The target is a DUF4123 domain-containing protein from Acinetobacter, possibly a single domain of it.

Target sequence: MINTDHPYFFINSLLDSESAYSLSKYTYLPDSLSDDRIINTISGEDFSIDYVNSILKSLKEDQELAFHSLVKTKSRKIYHIPMIDFSTSRLDREVYYRLKNFIDYKILSDMTFYSTGNSFHAYSSKLLTHKEWLKFMGSLLLVNPSNSSLKIIDNRWIGHRIMSGFSSLRWSNNSGIYKTLPKKTTFNLL

Starting nanobody, numbered sequentially along the chain: EVQLVESGGGLVQAGGSLRLSCAASGRTLSKYNMGWFRQAPGKERTFVARILKYAGYTYYADSVKGRFTISRDNAKNTVYLQMNSLKPEDTAIYYCAAFKLLIRDDRYDYWGQGTQVTVSS

A model of the two together, with the target as the first chain:
Amino acid sequence: MINTDHPYFFINSLLDSESAYSLSKYTYLPDSLSDDRIINTISGEDFSIDYVNSILKSLKEDQELAFHSLVKTKSRKIYHIPMIDFSTSRLDREVYYRLKNFIDYKILSDMTFYSTGNSFHAYSSKLLTHKEWLKFMGSLLLVNPSNSSLKIIDNRWIGHRIMSGFSSLRWSNNSGIYKTLPKKTTFNLL
Amino acid sequence: EVQLVESGGGLVQAGGSLRLSCAASGRTLSKYNMGWFRQAPGKERTFVARILKYAGYTYYADSVKGRFTISRDNAKNTVYLQMNSLKPEDTAIYYCAAFKLLIRDDRYDYWGQGTQVTVSS
């Protein structure tokens, strides 16, 4: 069962009842180009905590649940929720400064961050068109320092998400691969 | 539809404190995410603080972090902005706003009329 520090509550606070949202069940395959996701589409009106808990209970042993960036409005326009999949173990001043240098302030100022055990996720409330989403995904690559082997943002996730045409982030902890559910956190700016 | 009325503005010396209130019509506040914005003379309206309908989801502009606190009391149908350590640069008309949706074109569905805050040096 998910609690208020789960990303569902950020998304639920911002749902449009007449828009359509997407989740998927998937098996983690890091080196595969195959994307055999089972996609579930739900209206904002029906996107309840009971729905999320029900779909979590339906996961097979090797599956996880992901929430997708795609939002389809009542007028059939397509937008993306900005998302970040980090690869760093720290949300510190250096990471914040790099995000600030490369990410549009309107996107960054609305971001909420979640610990995944080994790293982090983030979501912003500023919807992007597909073209803006591609630019945003490109800007995430620039957050990684050009002269260091350390990566702040997971560039493999960026590659997979651009190729598939949507961002997605894990909402479950079912398959035994991960330490925890995503859990709301903040930067350590000390 | 919701109507928003700000109050609590006024004249204050630098280093002082003020608490702004935003009363919402009816019993509607719990359905909305809320924000505070400000507009100095001759400048565009800028974000100050935001609180989502769930507790613990608060966001601040860098210029006010550590000095301002946004809170909500759904029972009183009111949102607050506690402003401490005020600076002359905080002088502006402060607006309360409400929104429900992730919408691209206008993220804020309803706006109050504003309340003036003046910080003298």
């Amino acid at each position: 069962m998910i609690n208020t520090d789960h990303p569902y509550f950020f998304i639920n606070s911002l749902l449009d009842s007449e828009s359509a949202y997407s989740l998927s069940k998937y098996t983690y395959l890091p080196d595969s180009l195959s994307d055999d996701r089972i996609i579930n589409t739900i209206s904002g009106e029906d996107f309840s905590i009971d729905y999320v808990n029900s779909i979590l209970k339906s996961l097979k042993e090797d599956q996880e649940l992901a929430f997708h960036s795609l939002v389809k409005t009542k007028s059939r326009k397509i937008y993306h929720i900005p998302m970040i999949d980090f690869s760093t173990s720290r949300l510190d001043r250096e990471v914040y400064y790099r995000l600030k240098n490369f990410i549009d302030y309107k996107i960054l100022s609305d971001m909420t961050f979640y610990s995944t055990g080994n790293s982090f996720h983030a979501y912003s409330s500023k919807l992007l068109t597909h073209k803006e989403w591609l630019k945003f995904m490109g800007s995430l690559l620039l957050v990684n320092p050009s002269n260091s082997s350390l990566k702040i943002i997971d560039n493999r996730w960026i590659g997979h998400r651009i190729m598939s045409g949507f961002s997605s982030l894990r909402w479950s902890n079912n398959s035994g691969i991960y330490k925890t559910l995503p859990k709301k956190t903040t930067f350590n700016l000390l | 539809e919701v109507q928003l009325v700000e109050s609590g503005g006024g004249l204050v010396q630098a280093g002082g404190s003020l608490r702004l209130s935003c009363a919402a019509s009816g019993r509607t506040l719990s359905k909305y995410n809320m924000g505070w914005f400000r507009q100095a003379p001759g400048k565009e309206r800028t974000f100050v603080a935001r609180i989502l309908k769930y507790a613990g989801y608060t966001y601040y502009a860098d210029s006010v972090k550590g000095r301002f606190t946004i809170s909500r009391d759904n029972a009183k149908n009111t949102v607050y902005l506690q402003m401490n350590s005020l600076k002359p640069e905080d002088t502006a008309i402060y607006y309360c706003a409400a929104f429900k949706l992730l919408i691209r074109d206008d993220r804020y569905d309803y706006w109050g009329q504003g309340t003036q805050v003046t910080v003298s040096s």

All structures and outcomes here are computed predictions, not measurements.

Q: The binder's Y59, in CDR2, rests against target D110 and hydrogen-bonds to T112. What is the net effect of Y59I on predicted binding?

A: A large loss, and the model cannot place the variant reliably. Isoleucine is shorter and has no hydroxyl, so it probably cannot replace the ring's contact or the hydrogen bond.

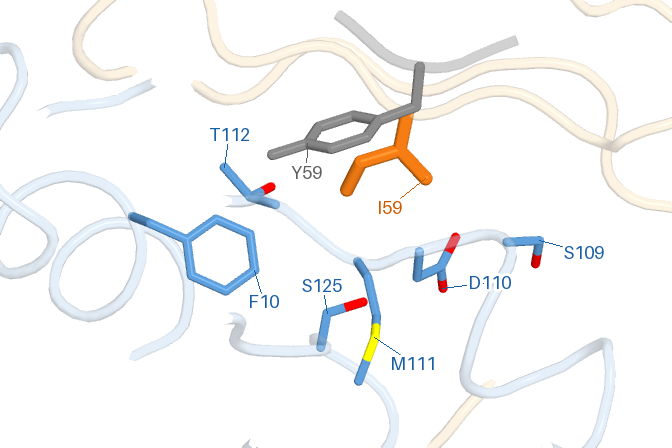
Y59I near target D110 and T112, with old side chains in gray, new ones in orange and target residues in blue. In every panel, a dashed line is a polar contact in that particular model; the description keeps to bonds found in a majority of the models.

Q: Binder Y54 touches target F9, N12 and S13, hydrogen-bonding to N12. Binder L102 meets target L14, I81, S125 and L127, with a backbone bond to L14, while binder I103 grazes L127. Does binding get worse or better with Y54I, L102T and I103T?

A: Much worse, by prediction, with no dependable pose. Losing the aromatic ring or making CDR3 more polar could each be responsible.

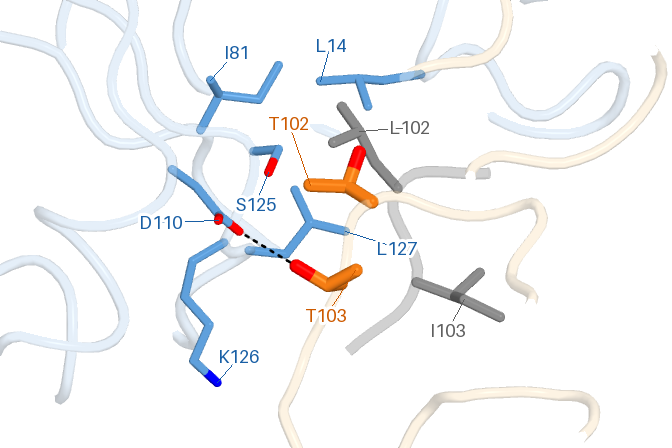
L102T and I103T near target L14, I81 and L127.

Q: Binder L52 lies against target F10 and S13, binder Y59 engages D110 and T112, and binder K100 brushes S13 to L15. Compared with the best design so far, do L52A, Y59W and K100F improve binding?

A: No, predicted binding declines sharply and the placement is uncertain. Alanine may leave a gap beside target F10, and tryptophan lacks tyrosine's hydroxyl, but neither effect is isolated.

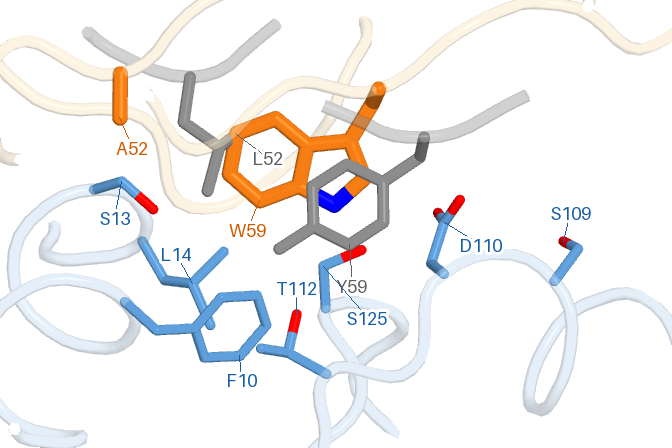
Y59W and L52A near target F10, S13, D110 and T112.

Q: Binder R50 forms a salt bridge with target D110. Binder Y57 contacts target F9, F10, T112 and K184 and bonds to T4's backbone, while binder R107 has no lasting contact. Is the R50Q, Y57L, R107Y variant an improvement?

A: No, a large predicted regression, without a trustworthy pose. Removing both a charge pair and an aromatic ring plausibly costs too much.

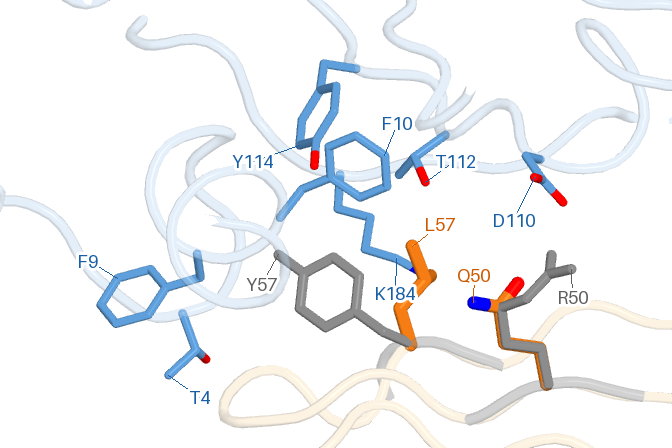
Y57L and R50Q, overlaid on the earlier pose, near target F9, F10 and D110.

Q: Binder T28, in CDR1, makes no steady contact. Binder R104, in CDR3, touches target Y79 and forms a salt bridge with E132. What is the net effect of T28S with R104M?

A: A predicted gain, making this the best design so far. Binder S28 stays off the interface, while M104 settles among target D104, K106, I107, L128 and E132, with a backbone hydrogen bond to K106. Binder L102 also moves off target L14. Methionine's flexible, nonpolar chain probably suits the patch around I107 and L128, though it is not tested alone.

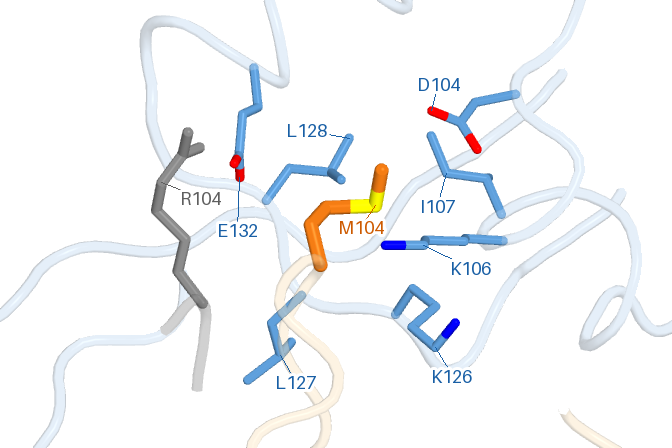
R104M near target K106, I107, L128 and E132, with the old binder overlaid on the new pose.

Q: Binder Y54 touches target N12 and S13, binder L101 touches D16 and L127, and binder D106 forms a salt bridge with K126. Does binding get worse or better with Y54R, L101Y and D106T?

A: Worse, the model suggests. Binder R54 keeps the same neighbors and Y101 gains hydrogen bonds to target D16 and S19, but T106 loses its partner and L52 slips off target F10. These losses may outweigh the new bonds.

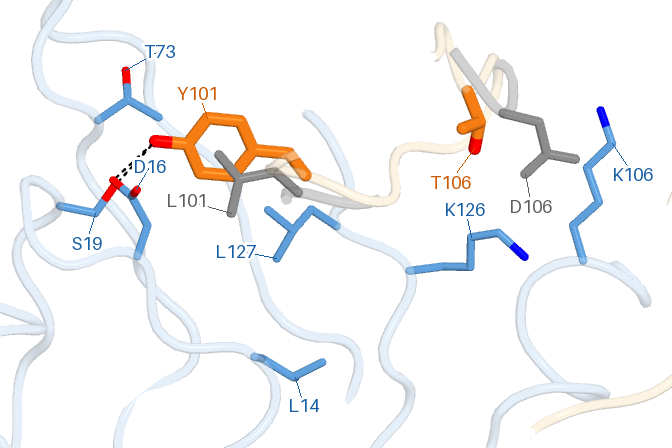
L101Y and D106T near target D16, S19 and K126.

Q: Binder R50 pairs with target D110 but also sits near the positive K126. Compared with the best design so far, does R50V improve binding?

A: No, predicted binding falls steeply and no convincing pose emerges. The salt bridge and arginine's long reach apparently matter more than any repulsion from target K126.

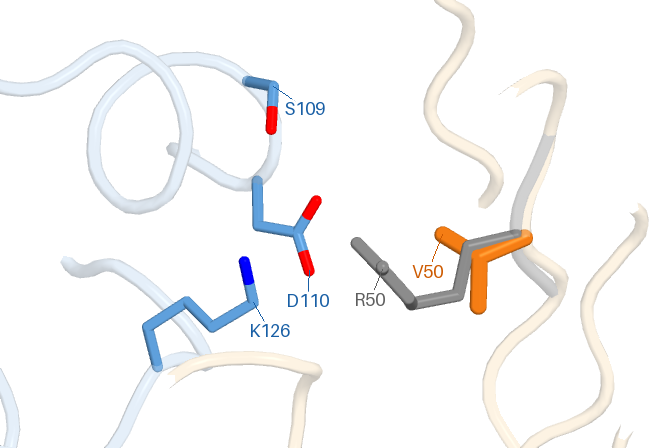
R50V, overlaid on the earlier pose, near target D110 and K126.

Q: Binder K53 touches target S13 and bonds to L15's backbone. Binder Y57 lies among target F9, F10, T112 and K184, and binder L102 now touches K126 and pairs backbones with L127. Is the K53R, Y57L, L102K variant an improvement?

A: No, a large predicted regression, with the binder's position unresolved. Losing the ring at 57 may hurt, as may putting a lysine beside target K126.

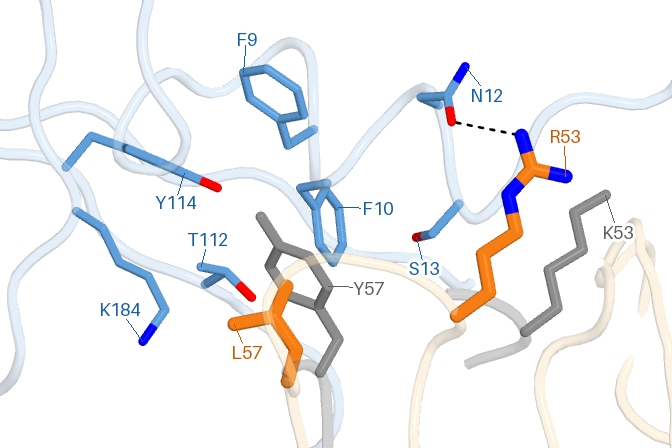
Y57L and K53R near target F9, F10, N12 and S13.

Q: Binder L52 nestles against target F10, S13 and L14. What is the net effect of L52D?

A: A large predicted loss, with no reliable pose. Aspartate would have to shed water against a mostly nonpolar helix face, probably with nothing to offset its charge.

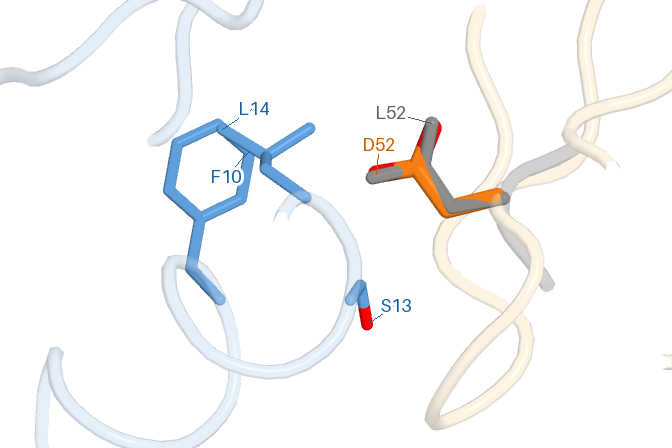
L52D, overlaid on the earlier pose, near target F10, S13 and L14.

Q: Binder R50 and D106 form salt bridges with target D110 and K126 respectively, and binder Y57 sits against F9, F10, T112 and K184. Does binding get worse or better with R50W, Y57F and D106P?

A: Much worse, in the prediction, and the complex is poorly defined. Both salt bridges are removed, and R50V has already suggested that the arginine is hard to spare.

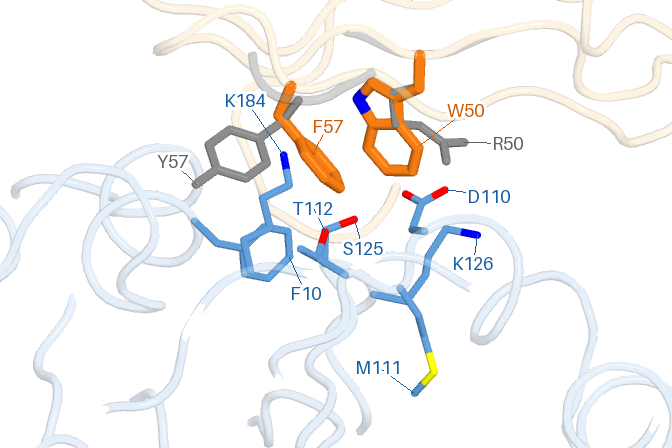
Y57F and R50W, overlaid on the earlier pose, near target F10, D110 and K126.

Q: Besides touching target F9, F10, T112 and K184, binder Y57 hydrogen-bonds to F10's backbone. Compared with the best design so far, does Y57F alone improve binding?

A: Yes, predicted binding improves, and the substitution is carried forward. Phenylalanine keeps the same neighbors without the hydrogen bond. The ring seems to be what counts, and the hydroxyl may not have repaid the cost of leaving water.

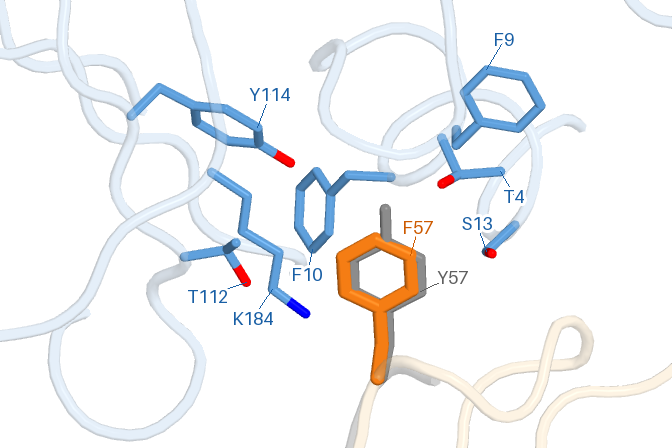
Y57F near target F9, F10, T112 and K184.

Q: Binder K100 only skims target L14 and D16, while binder L102 touches K126 and pairs backbones with L127. Is K100S with L102N an improvement?

A: No, a large predicted regression, and the model settles on no pose. Like the threonine and lysine variants, this hints that binder position 102 prefers a nonpolar side chain, though each carries other changes.

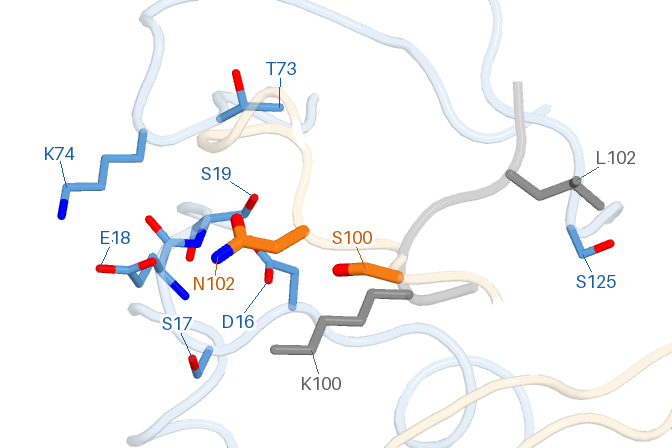
L102N and K100S, overlaid on the earlier pose, near target D16, E18 and S125.

Q: Binder K53 touches target S13 and bonds to L15's backbone. Binder Y54 touches S13 and hydrogen-bonds to N12, and binder L101 contacts D16 and L127. What is the net effect of K53R, Y54R and L101V?

A: A predicted gain, and all are kept. Binder R53 hydrogen-bonds to the backbone of target N12, S13 and L15, R54 stays against N12 and S13, and V101 retains only L127. Arginine's broad donor group may suit the exposed carbonyls at the helix end, although no substitution here is isolated.

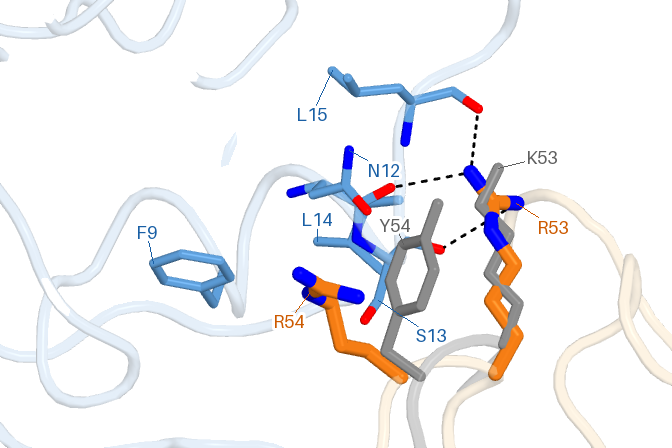
K53R and Y54R near target N12, S13 and L15.

Q: Binder L102 still touches target K126 and pairs backbones with L127. Does binding get worse or better with L102I?

A: Most likely neither, according to the model, so leucine stays. Isoleucine keeps these contacts, though binder R53 loses its bond to target S13. A similarly sized nonpolar side chain seems sufficient.

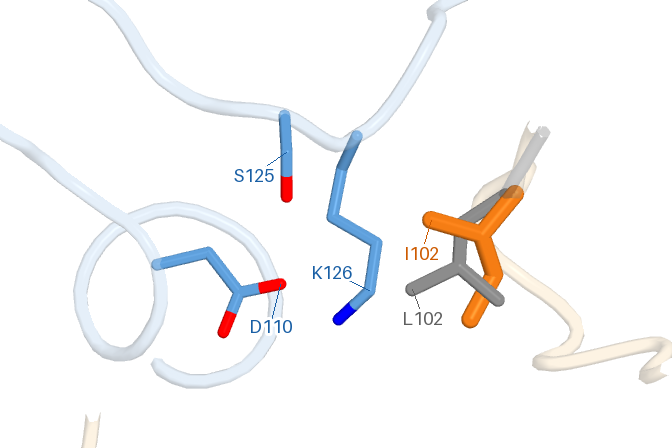
L102I near target S125 and K126.

Q: Binder F57 contacts target F9, F10, T112 and K184, while binder Y59 touches S109 and D110 and bonds to T112. Compared with the best design so far, do F57M and Y59I improve binding?

A: No, predicted binding drops heavily, with no credible placement. Y59I was damaging alone, so this says little about methionine at 57.

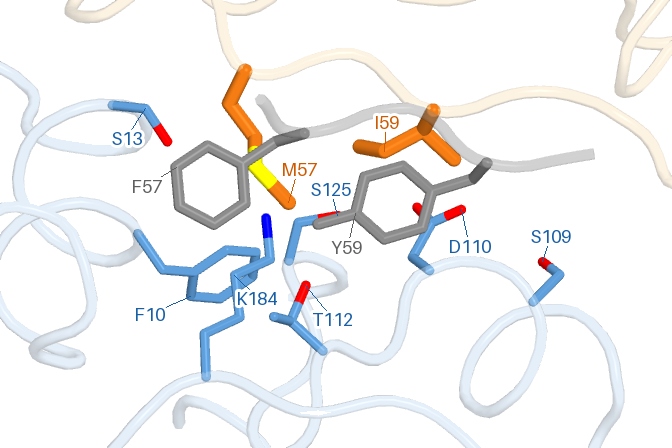
F57M and Y59I near target F10, D110 and T112.

Q: Binder F57 has those same neighbors, and binder I103 rests on target Y79. Is F57L with I103L an improvement?

A: No, a predicted regression. Binder L103 adds contact with target L127, but L57 loses F9 and T112, and binder G56 loses its backbone bond to K184. Leucine probably covers this site less well than a flat ring.

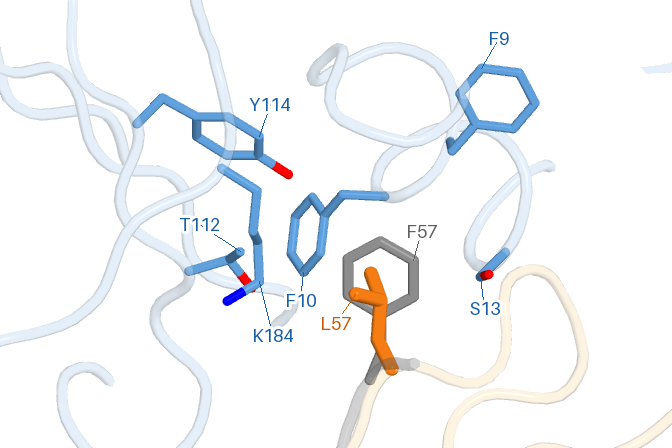
F57L near target F9, F10, T112 and K184.

Q: Binder R53 bonds to the target backbone at N12, S13 and L15, and binder V101 touches L127. Binder M104 lies among target D104, K106, I107, L128 and E132. What is the net effect of R53K, V101L and M104A?

A: A large predicted loss. Binder K53 keeps only its contact with target S13, and L101 regains D16. Binder A104 leaves methionine's patch, making backbone bonds to target K126 and L127 instead. The other substitutions restore residues from earlier successful designs, so alanine is the likeliest cause, though not a proven one.

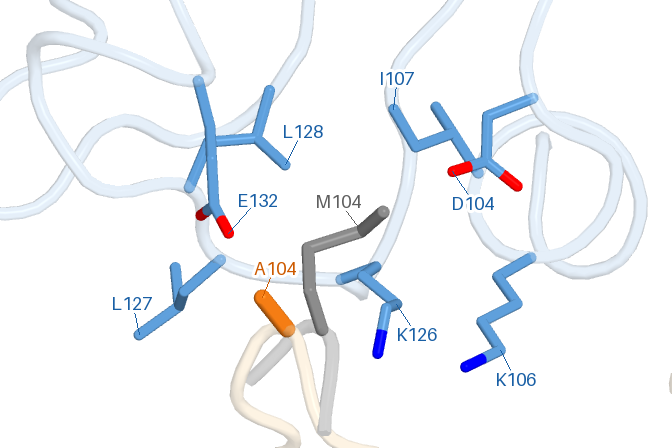
M104A near target K106, I107, L127 and L128.

Q: Binder R53 donates hydrogen bonds around target N12 to L15, and binder Y59 engages S109, D110 and T112. Does binding get worse or better with R53Y and Y59I?

A: Much worse, as modelled, and the pose is unreliable. Y59I could explain this by itself, leaving the effect of tyrosine at 53 unknown.

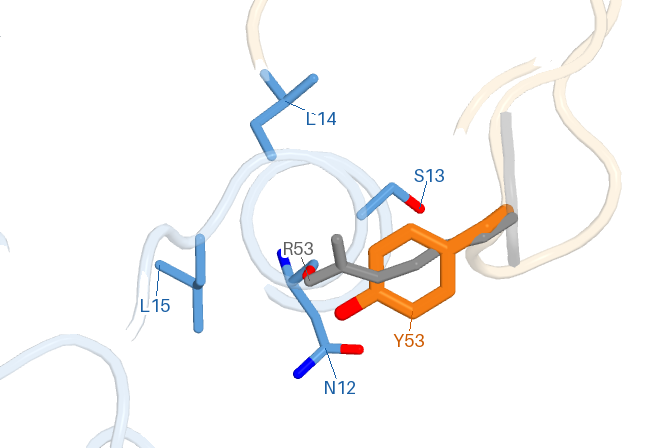
R53Y, overlaid on the earlier pose, near target N12, S13 and L15.

The best design overall carries T28S, K53R, Y54R, Y57F, L101V and R104M. It is predicted to bind far better than the start, with moderate confidence in its interface.

Final sequence: EVQLVESGGGLVQAGGSLRLSCAASGRSLSKYNMGWFRQAPGKERTFVARILRRAGFTYYADSVKGRFTISRDNAKNTVYLQMNSLKPEDTAIYYCAAFKVLIMDDRYDYWGQGTQVTVSS

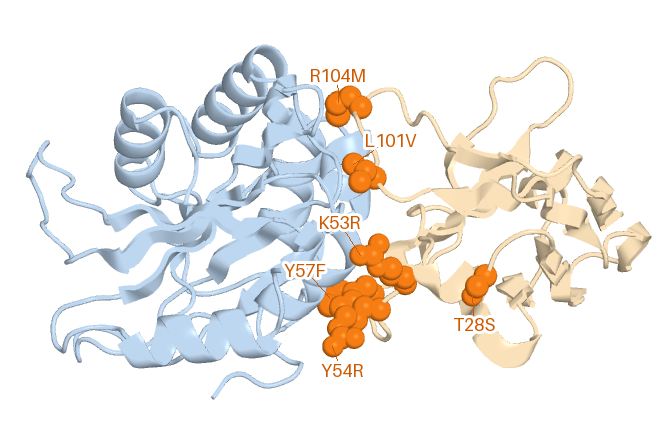
The final complex, with the target in pale blue, the binder in pale orange and changed side chains as orange spheres.

The predictions favor a binder anchored by CDR2. The clearest preferences are arginine at 50 for target D110, nonpolar leucine at 52 against F10 and L14, phenylalanine at 57 beside F9 and F10, and tyrosine at 59 for T112. Arginines at binder 53 and 54 appear to suit the helix end around target N12 and S13, though the evidence comes from combined changes.

In CDR3, the predictions favor leucine or isoleucine at 102 and, less directly, methionine at 104 against target I107 and L128, valine at 101 and aspartate at 106 opposite K126. They argue against removing the charge at binder 50, burying one at 52, replacing the rings at 57 or 59 with aliphatic chains and, more tentatively, making 102 polar or shrinking 104.